# Designing a nanobody against a DUF2218 domain-containing protein

The target is a DUF2218 domain-containing protein from Nonomuraea.

Target sequence: MLRSTAHVATDRPERYAKQLVSHLGHKAAAEHTGSGCATITFRSGACSLRSSQGVLVLVVEAADLDALGGVQDVVTRHLLRFAAHEELHVDWTGSRR

Starting nanobody, numbered sequentially along the chain: EVQLVESGGGLVQAGGSLRLSCAASGFTISDSAATWYRQAPGKEREWVAAITSVGSTNYADSVKGRFTISRDNSKNTVYLQMNSLKPEDTAVYYCNVLVVLPDGSVRDYWGQGTQVTVSS

Co-folded model of the target and the binder:
């Protein structure tokens, strides 16, 4: 199981988290797991979201690098689309062995 | 065991400066986002600043231009430089770190806080 994390600095972490859940929930199971927490489950992997003031934490997991990259790409493209009027930086780091 | 220890608080006159430190042990802070919060007596906890693992920063409007969050990964420490302090900055300042656990969940850890008192 490979893992990658992104921290997104933003004034609107809850808004973007809700938008991700809402828009991606039609293609994948999505579930709120607590205050500021949600998980979106894809066929090929999963993305967990944690909103905190000033930052949105994204954790993606998948079985291989291709699947991991696919989840990263879907989440990144949607986030950047939601935030077209501001500059968000989504920098994915690390995978675990 | 994960620990966060804040230090650097104290009494300072308005217009002065303080530097707060948040030293982490039991994990490597470089992989985590860190935040500072503050809470004045009788008020809700207020977000102050955040720094991502790659160094991107974000600030509350009330502190922009006066406060700077930073990190020194070689010392496993996050800082808050507070300049041009005002009496309304008086609060207990808390360090918060968002850690990705082995099971993939995100857990926040808090320090015990450090008091900052700004007198006129």
């Amino acid at each position: 199981m490979l893992r990658s994390t992104a921290h997104v600095a933003t004034d609107r972490p809850e808004r973007y988290a809700k938008q991700l859940v809402s828009h991606l929930g039609h293609k994948a199971a999505a579930e709120h797991t607590g205050s500021g927490c949600a998980t979106i489950t894809f066929r090929s992997g999963a993305c967990s979201l944690r909103s905190s003031q000033g930052v949105l934490v994204l954790v993606v997991e998948a079985a291989d690098l291709d699947a991991l990259g696919g989840v990263q790409d879907v989440v990144t493209r949607h986030l950047l689309r939601f935030a077209a009027h501001e500059e968000l930086h989504v920098d994915w780091t690390g995978s675990r062995r | 065991e994960v620990q966060l220890v804040e230090s650097g608080g104290g009494l300072v006159q308005a217009g002065g400066s303080l530097r707060l430190s948040c030293a982490a042990s039991g994990f490597t802070i470089s992989d985590s986002a860190a935040t500072w919060y503050r809470q004045a007596p009788g008020k809700e906890r207020e977000w102050v600043a955040a720094i991502t693992s790659v160094g991107s920063t974000n600030y509350a409007d009330s502190v922009k231009g006066r406060f700077t969050i930073s990190r020194d990964n070689s010392k496993n420490t996050v800082y808050l430089q507070m300049n041009s302090l005002k009496p309304e900055d008086t609060a207990v300042y808390y360090c918060n770190v968002l850690v990705v656990l082995p099971d993939g969940s995100v857990r926040d850890y808090w320090g015990q806080g450090t008091q900052v008192t700004v007198s006129s």

Every structure and binding effect here is a computed prediction, and none has been measured.

## p.Val100Glu

Is the p.Val100Glu candidate predicted to bind more tightly than the starting design, our first template? No, far less tightly. In the binder's CDR3, Val100 rests against Val59 on a target strand, whereas the glutamate candidate has no reliable pose. A charge is probably costly against this hydrophobic side chain.

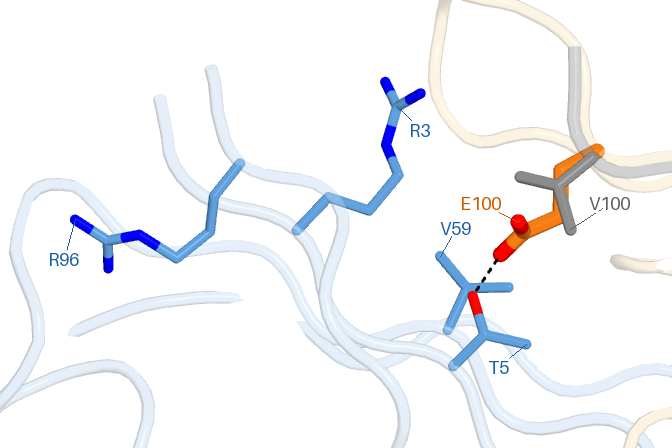
Binder p.Val100Glu near target Arg3, Thr5 and Val59, with the old side chain gray, the new one orange and target residues blue. These views use one predicted model apiece and draw its polar contacts as dashes; only those that persist from model to model count as bonds in the text.

## p.Ser56Tyr

What verdict describes the predicted binding consequence of p.Ser56Tyr? Improvement, and a large one. Ser56 in CDR2 only grazes target Ala9. Tyrosine reaches His89 in a target loop, packing against it and forming a hydrogen bond, which suggests that a ring with a polar tip suits this histidine. Binder Asn58 also gains a hydrogen bond to the backbone of target Gly54. This candidate becomes the template.

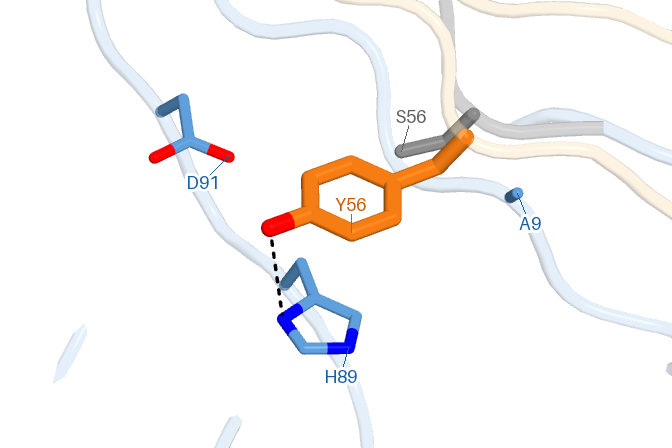
Binder p.Ser56Tyr with target Ala9, His89 and Asp91.

## p.Asp103Ser

What's the verdict on p.Asp103Ser? Neutral, with predicted binding about the same. Asp103 in CDR3 merely brushes target Arg3, and serine brushes Arg3 and Glu61. The aspartate's charge seems to contribute little here, and the template stays.

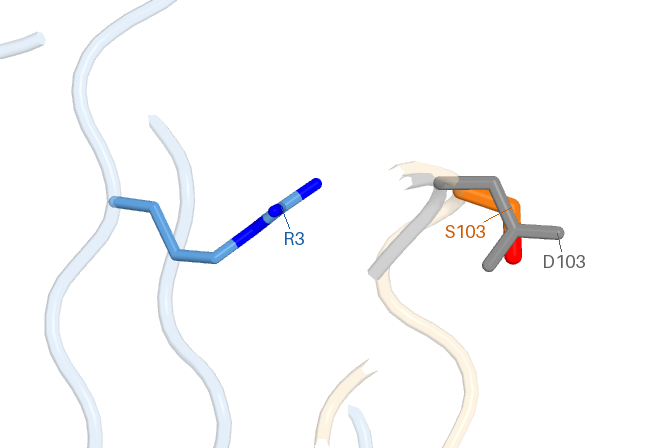
Binder p.Asp103Ser beside target Arg3.

## p.Tyr56Gln/p.Leu98Ser

Is p.Tyr56Gln/p.Leu98Ser predicted to be better, worse or a tie? Much worse, with no dependable pose. The candidate gives up the ring that engages target His89, along with a CDR3 leucine lying lightly against target Ser52, Val55 and Val57. Either loss of nonpolar surface could be responsible, and neither change is kept.

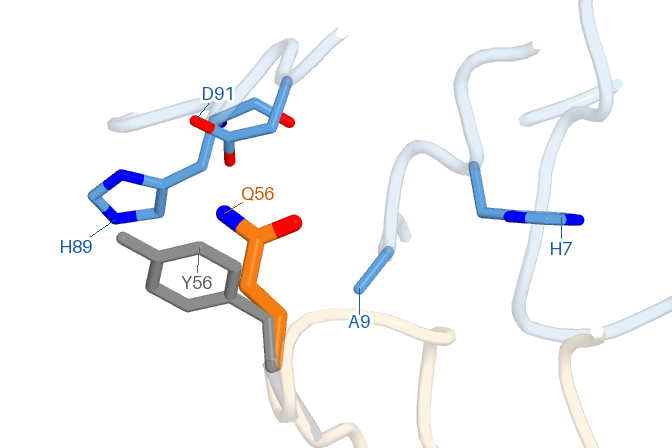
Binder p.Tyr56Gln, overlaid on the template's pose, near target Ala9, His89 and Asp91.

## p.Asn58Arg/p.Tyr59His/p.Leu98Ile

Should p.Asn58Arg/p.Tyr59His/p.Leu98Ile bind more tightly than the template? Yes, the prediction is tighter binding. In CDR2, Asn58 hydrogen-bonds to target Asp11 and the backbones of Thr10 and Gly54, and packs against Thr10. Arginine instead forms salt bridges with Asp11 and Glu86, hydrogen-bonds to the Ala9 backbone and lies along Ala9 and Thr10.

Binder His59 loses tyrosine's faint contact with target Asp11, and Ile98, like leucine, touches the target only lightly. Binder Val106 loses its backbone hydrogen bond to target Arg50. A positive charge between acidic loops is the likeliest benefit, though this candidate cannot separate the changes. All three enter the template.

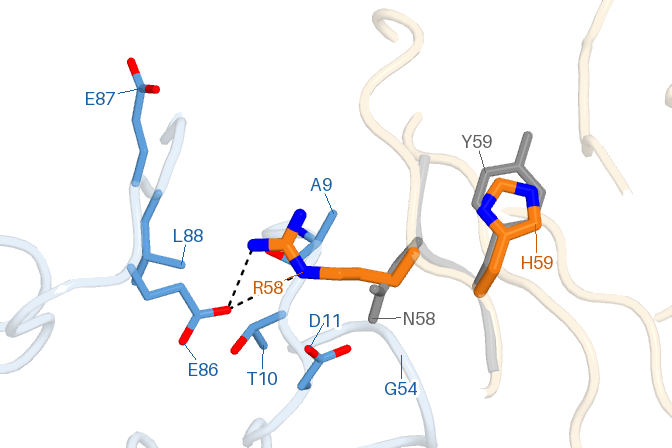
Binder p.Asn58Arg/p.Tyr59His with target Ala9, Thr10, Asp11 and Glu86.

## p.Ser32Gln/p.Val106Tyr/p.Asp108Gln

What is p.Ser32Gln/p.Val106Tyr/p.Asp108Gln expected to do to binding? Decline, and steeply, with no convincing pose. In the template's CDR3, Val106 packs against target Arg50 and Asp108 forms a salt bridge with it, while Ser32 in CDR1 skims target His7. Neutral glutamine cannot supply that salt bridge, and tyrosine may crowd the arginine, but the blame cannot be divided. The template is unchanged.

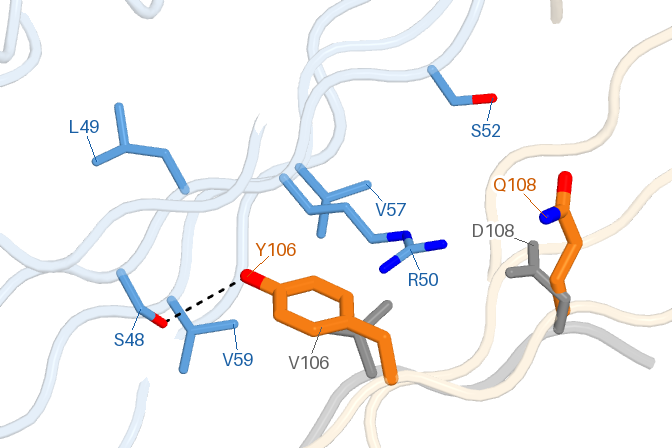
Binder p.Val106Tyr/p.Asp108Gln around target Arg50, Ser52, Val57 and Val59.

## p.Ala33Gly/p.Ile98Ser

How does the verdict fall on p.Ala33Gly/p.Ile98Ser? Unfavourable, with far weaker predicted binding and no settled pose. Ala33 in CDR1 sits against target His7, and Ile98 lies loosely over a strand surface that includes target Val55 and Val57. Both changes strip away nonpolar surface, and both are dropped. Serine at 98 now appears in two poor candidates, but never alone.

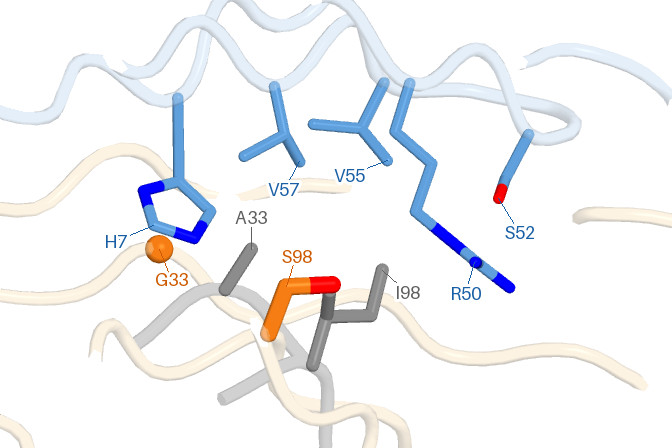
Binder p.Ala33Gly/p.Ile98Ser with target His7, Val55 and Val57.

## p.Val54Ile/p.Tyr56Ser

Which tag fits the prediction for p.Val54Ile/p.Tyr56Ser: better, worse or tie? Worse, by a wide margin. Isoleucine in CDR2 packs against target Asp91 just as valine does, and binder Thr52 gains packing with target Val8. Ser56, however, only grazes target Ala9 and His89. Since tyrosine helped so much on its own, its removal probably explains the fall. The template stands.

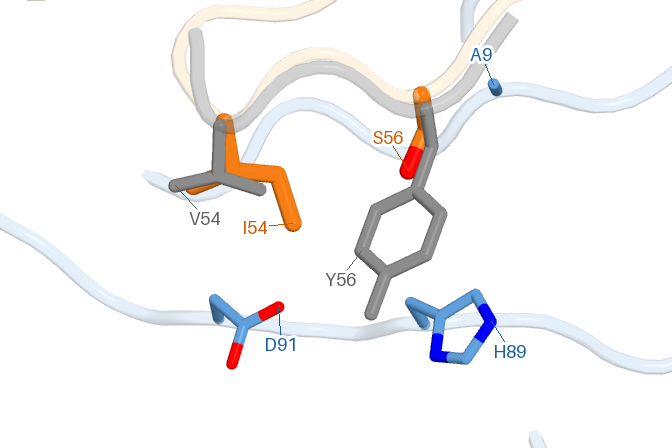
Binder p.Val54Ile/p.Tyr56Ser facing target Ala9, His89 and Asp91.

## p.Ser32Met/p.Ser53Asp

Does p.Ser32Met/p.Ser53Asp bind more tightly than the template in the model? Yes, more tightly. The template's Ser53, in CDR2, makes only slight contact with target His7, whereas aspartate hydrogen-bonds to it. Met32 skims the same histidine, as serine does, and binder Ile98 now packs against target Val57. A carboxylate is a good partner for histidine and may explain the gain, although neither change is tested alone. Both join the template.

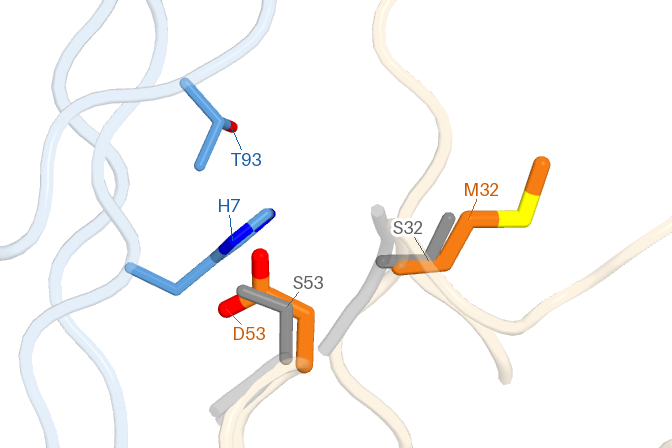
Binder p.Ser32Met/p.Ser53Asp near target His7 and Thr93.

## p.Thr52Lys/p.Gly104Ala

Which verdict sums up the modelled effect of p.Thr52Lys/p.Gly104Ala? Decline, a severe one that leaves the pose uncertain. Thr52 in CDR2 nestles against target His7 and Ala9, where a long, charged lysine may not fit. Gly104 in CDR3 lightly touches target Arg3, Val59 and Glu61, and alanine could restrict the loop there. Either might matter, and neither is kept.

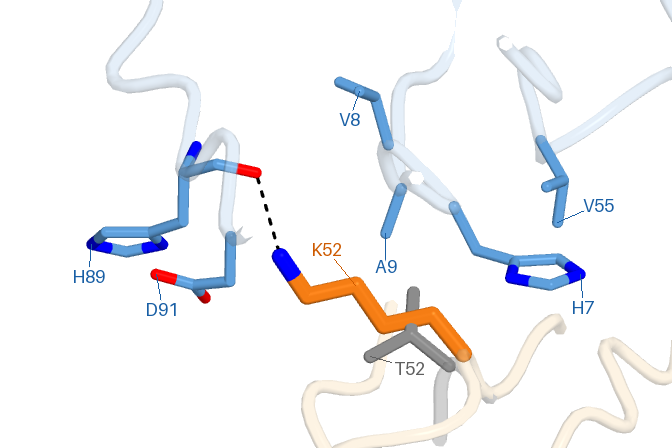
Binder p.Thr52Lys among target His7, Val8, Ala9 and Val55.

## p.Tyr56Ser/p.Gly104Phe

What verdict does p.Tyr56Ser/p.Gly104Phe receive? Unfavourable, as predicted binding is much weaker. Phe104 turns glycine's glancing contacts with target Arg3, Val59 and Glu61 into real packing, and binder Leu101 gains a backbone hydrogen bond to Arg3. Yet Ser56 loses hold of target His89 and only brushes Ala9. The new contacts apparently cannot make up for the missing tyrosine, so phenylalanine's own value remains unknown. The template holds.

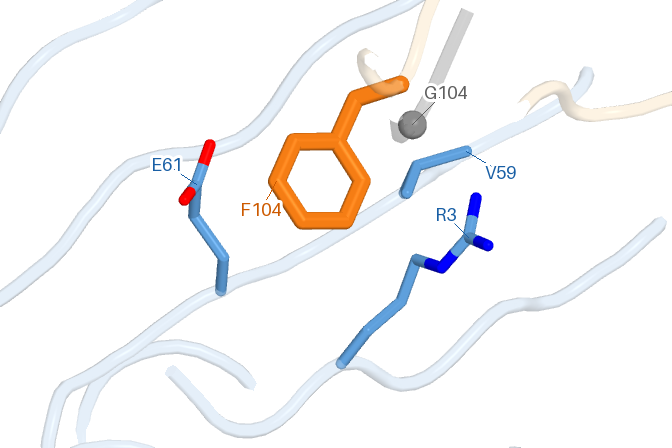
Binder p.Gly104Phe with target Arg3, Val59 and Glu61.

## p.Arg58Tyr

Better, worse or tie: what is predicted for p.Arg58Tyr? Far worse, with no trustworthy pose. Tyrosine can pack and hydrogen-bond, but it cannot replace arginine's salt bridges to target Asp11 and Glu86. This lone change shows how much the modelled complex depends on position 58, probably through its charge. Arginine stays.

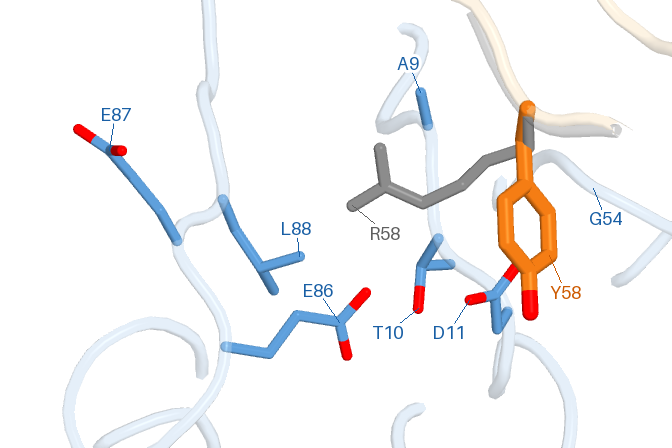
Binder p.Arg58Tyr, overlaid on the template's pose, near target Thr10, Asp11 and Glu86.

## p.Asp53Arg/p.Gly104Asp

Is p.Asp53Arg/p.Gly104Asp expected to bind more tightly than the template? No, much less tightly, and no clear pose emerges. The carboxylate bonded to target His7 gives way to a long positive side chain, while Asp104 puts a negative charge where glycine skirts target Arg3, Val59 and Glu61. Either could upset the fit, and both are discarded.

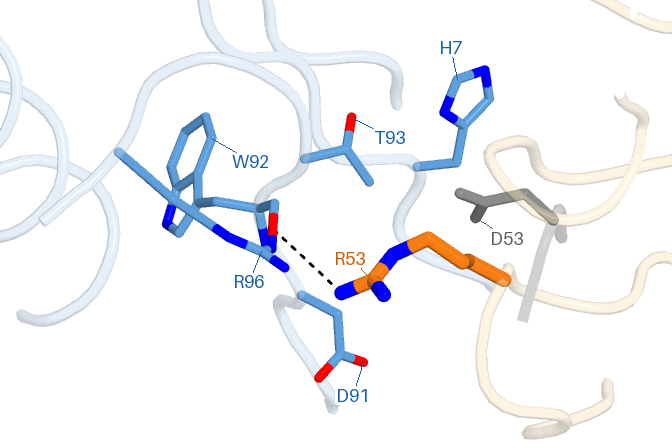
Binder p.Asp53Arg near target His7, Asp91, Thr93 and Arg96.

## p.Ala50His/p.Arg58Thr/p.Asp103Trp

What is the forecast for binding with p.Ala50His/p.Arg58Thr/p.Asp103Trp? Decline, a large one, without a credible pose. Ala50 in CDR2 lies against target Gly54, probably leaving little room for histidine. Threonine forfeits the salt bridges to target Asp11 and Glu86, and tryptophan adds bulk where Asp103 hardly meets target Arg3 and Glu61. Losing arginine may be enough, but the effects are entangled. The template remains.

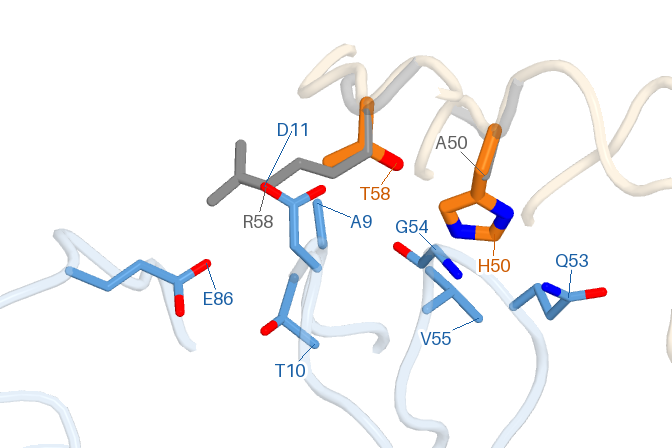
Binder p.Ala50His/p.Arg58Thr, overlaid on the template's pose, with target Asp11, Gln53, Gly54 and Glu86.

## p.Arg58Trp

And the verdict on p.Arg58Trp? Unfavourable, with a large predicted loss of binding. Tryptophan packs against target Thr10 and Asp11, but the salt bridges and the hydrogen bond to the Ala9 backbone disappear.

The surroundings shift too. Binder Trp47 loses its hydrogen bond to the target's Gln53 backbone, and binder Ala50 and Thr52 lose their packing on target Gly54 and Ala9, respectively. Binder Tyr37, Asp53 and Ile98 gain contacts with target Gln53, Thr93 and Val55, in that order. Bulk seems a poor substitute for charge, and arginine is retained.

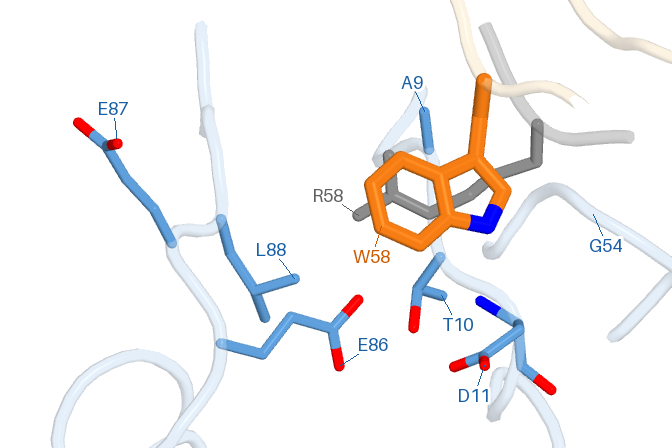
Binder p.Arg58Trp with target Ala9, Thr10, Asp11 and Glu86.

## p.Ala33Leu/p.Ala34Met/p.Arg58Asn

Does the model tag p.Ala33Leu/p.Ala34Met/p.Arg58Asn as better, worse or a tie? Worse, substantially. In CDR1, Leu33 keeps alanine's packing against target His7 and Val55, and neither residue at 34 has a lasting target contact. Asn58 hydrogen-bonds to target Asp11 and the Thr10 and Gly54 backbones, but forms no salt bridge. Binder Ala50, Thr52 and Ile98 also lose packing. The lost charge is a plausible cause, though the CDR1 changes may contribute. None is adopted.

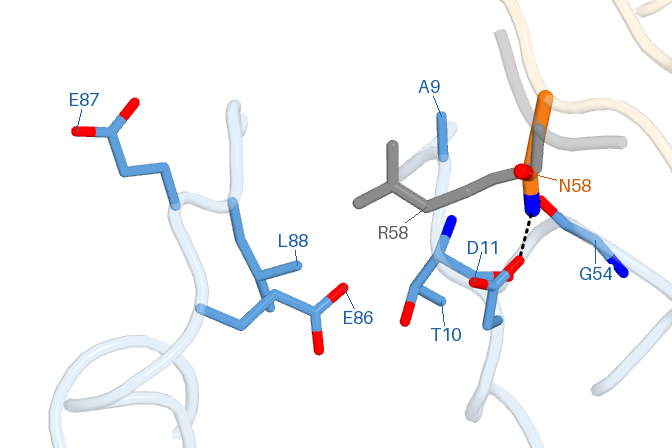
Binder p.Arg58Asn with target Thr10, Asp11, Gly54 and Glu86.

## What this target wants from a binder

The best design carries p.Ser32Met/p.Ser53Asp/p.Ser56Tyr/p.Asn58Arg/p.Tyr59His/p.Leu98Ile. Its modelled interface is confident, and it is predicted to bind far better than the starting nanobody.

Final sequence: EVQLVESGGGLVQAGGSLRLSCAASGFTISDMAATWYRQAPGKEREWVAAITDVGYTRHADSVKGRFTISRDNSKNTVYLQMNSLKPEDTAVYYCNVIVVLPDGSVRDYWGQGTQVTVSS

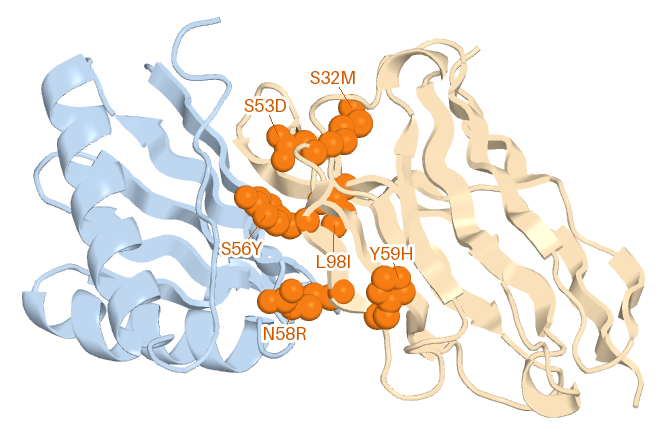
The whole final complex, with the target pale blue, the binder pale orange and side chains that differ from the start as orange spheres.

The predictions most clearly favor two CDR2 residues: tyrosine at 56 to pack against and hydrogen-bond with target His89, and arginine at 58 to pair with target Asp11 and Glu86. Aspartate at 53, facing target His7, is also favored, though its gain is shared with Met32.

Around these, the favored design keeps compact binder side chains: Ala33 and Thr52 against target His7, Ala50 against Gly54 and Val54 against Asp91. Framework Trp47 holds target Gln53 and Gly54. In CDR3, hydrophobic Ile98 and Val100 cover target Val57 and Val59, the Pro102 backbone bonds to target Arg3, and Val106 and acidic Asp108 engage target Arg50. Most of these are not tested singly, while position 103 tolerates serine.

The predictions argue against glutamate at 100, aromatic rings in place of Arg58, and giving up Tyr56, even when new contacts appear elsewhere. Serine at 98, lysine at 52, arginine at 53 and loss of the charge at 108 also warrant caution, though each fares poorly only in combination with other changes.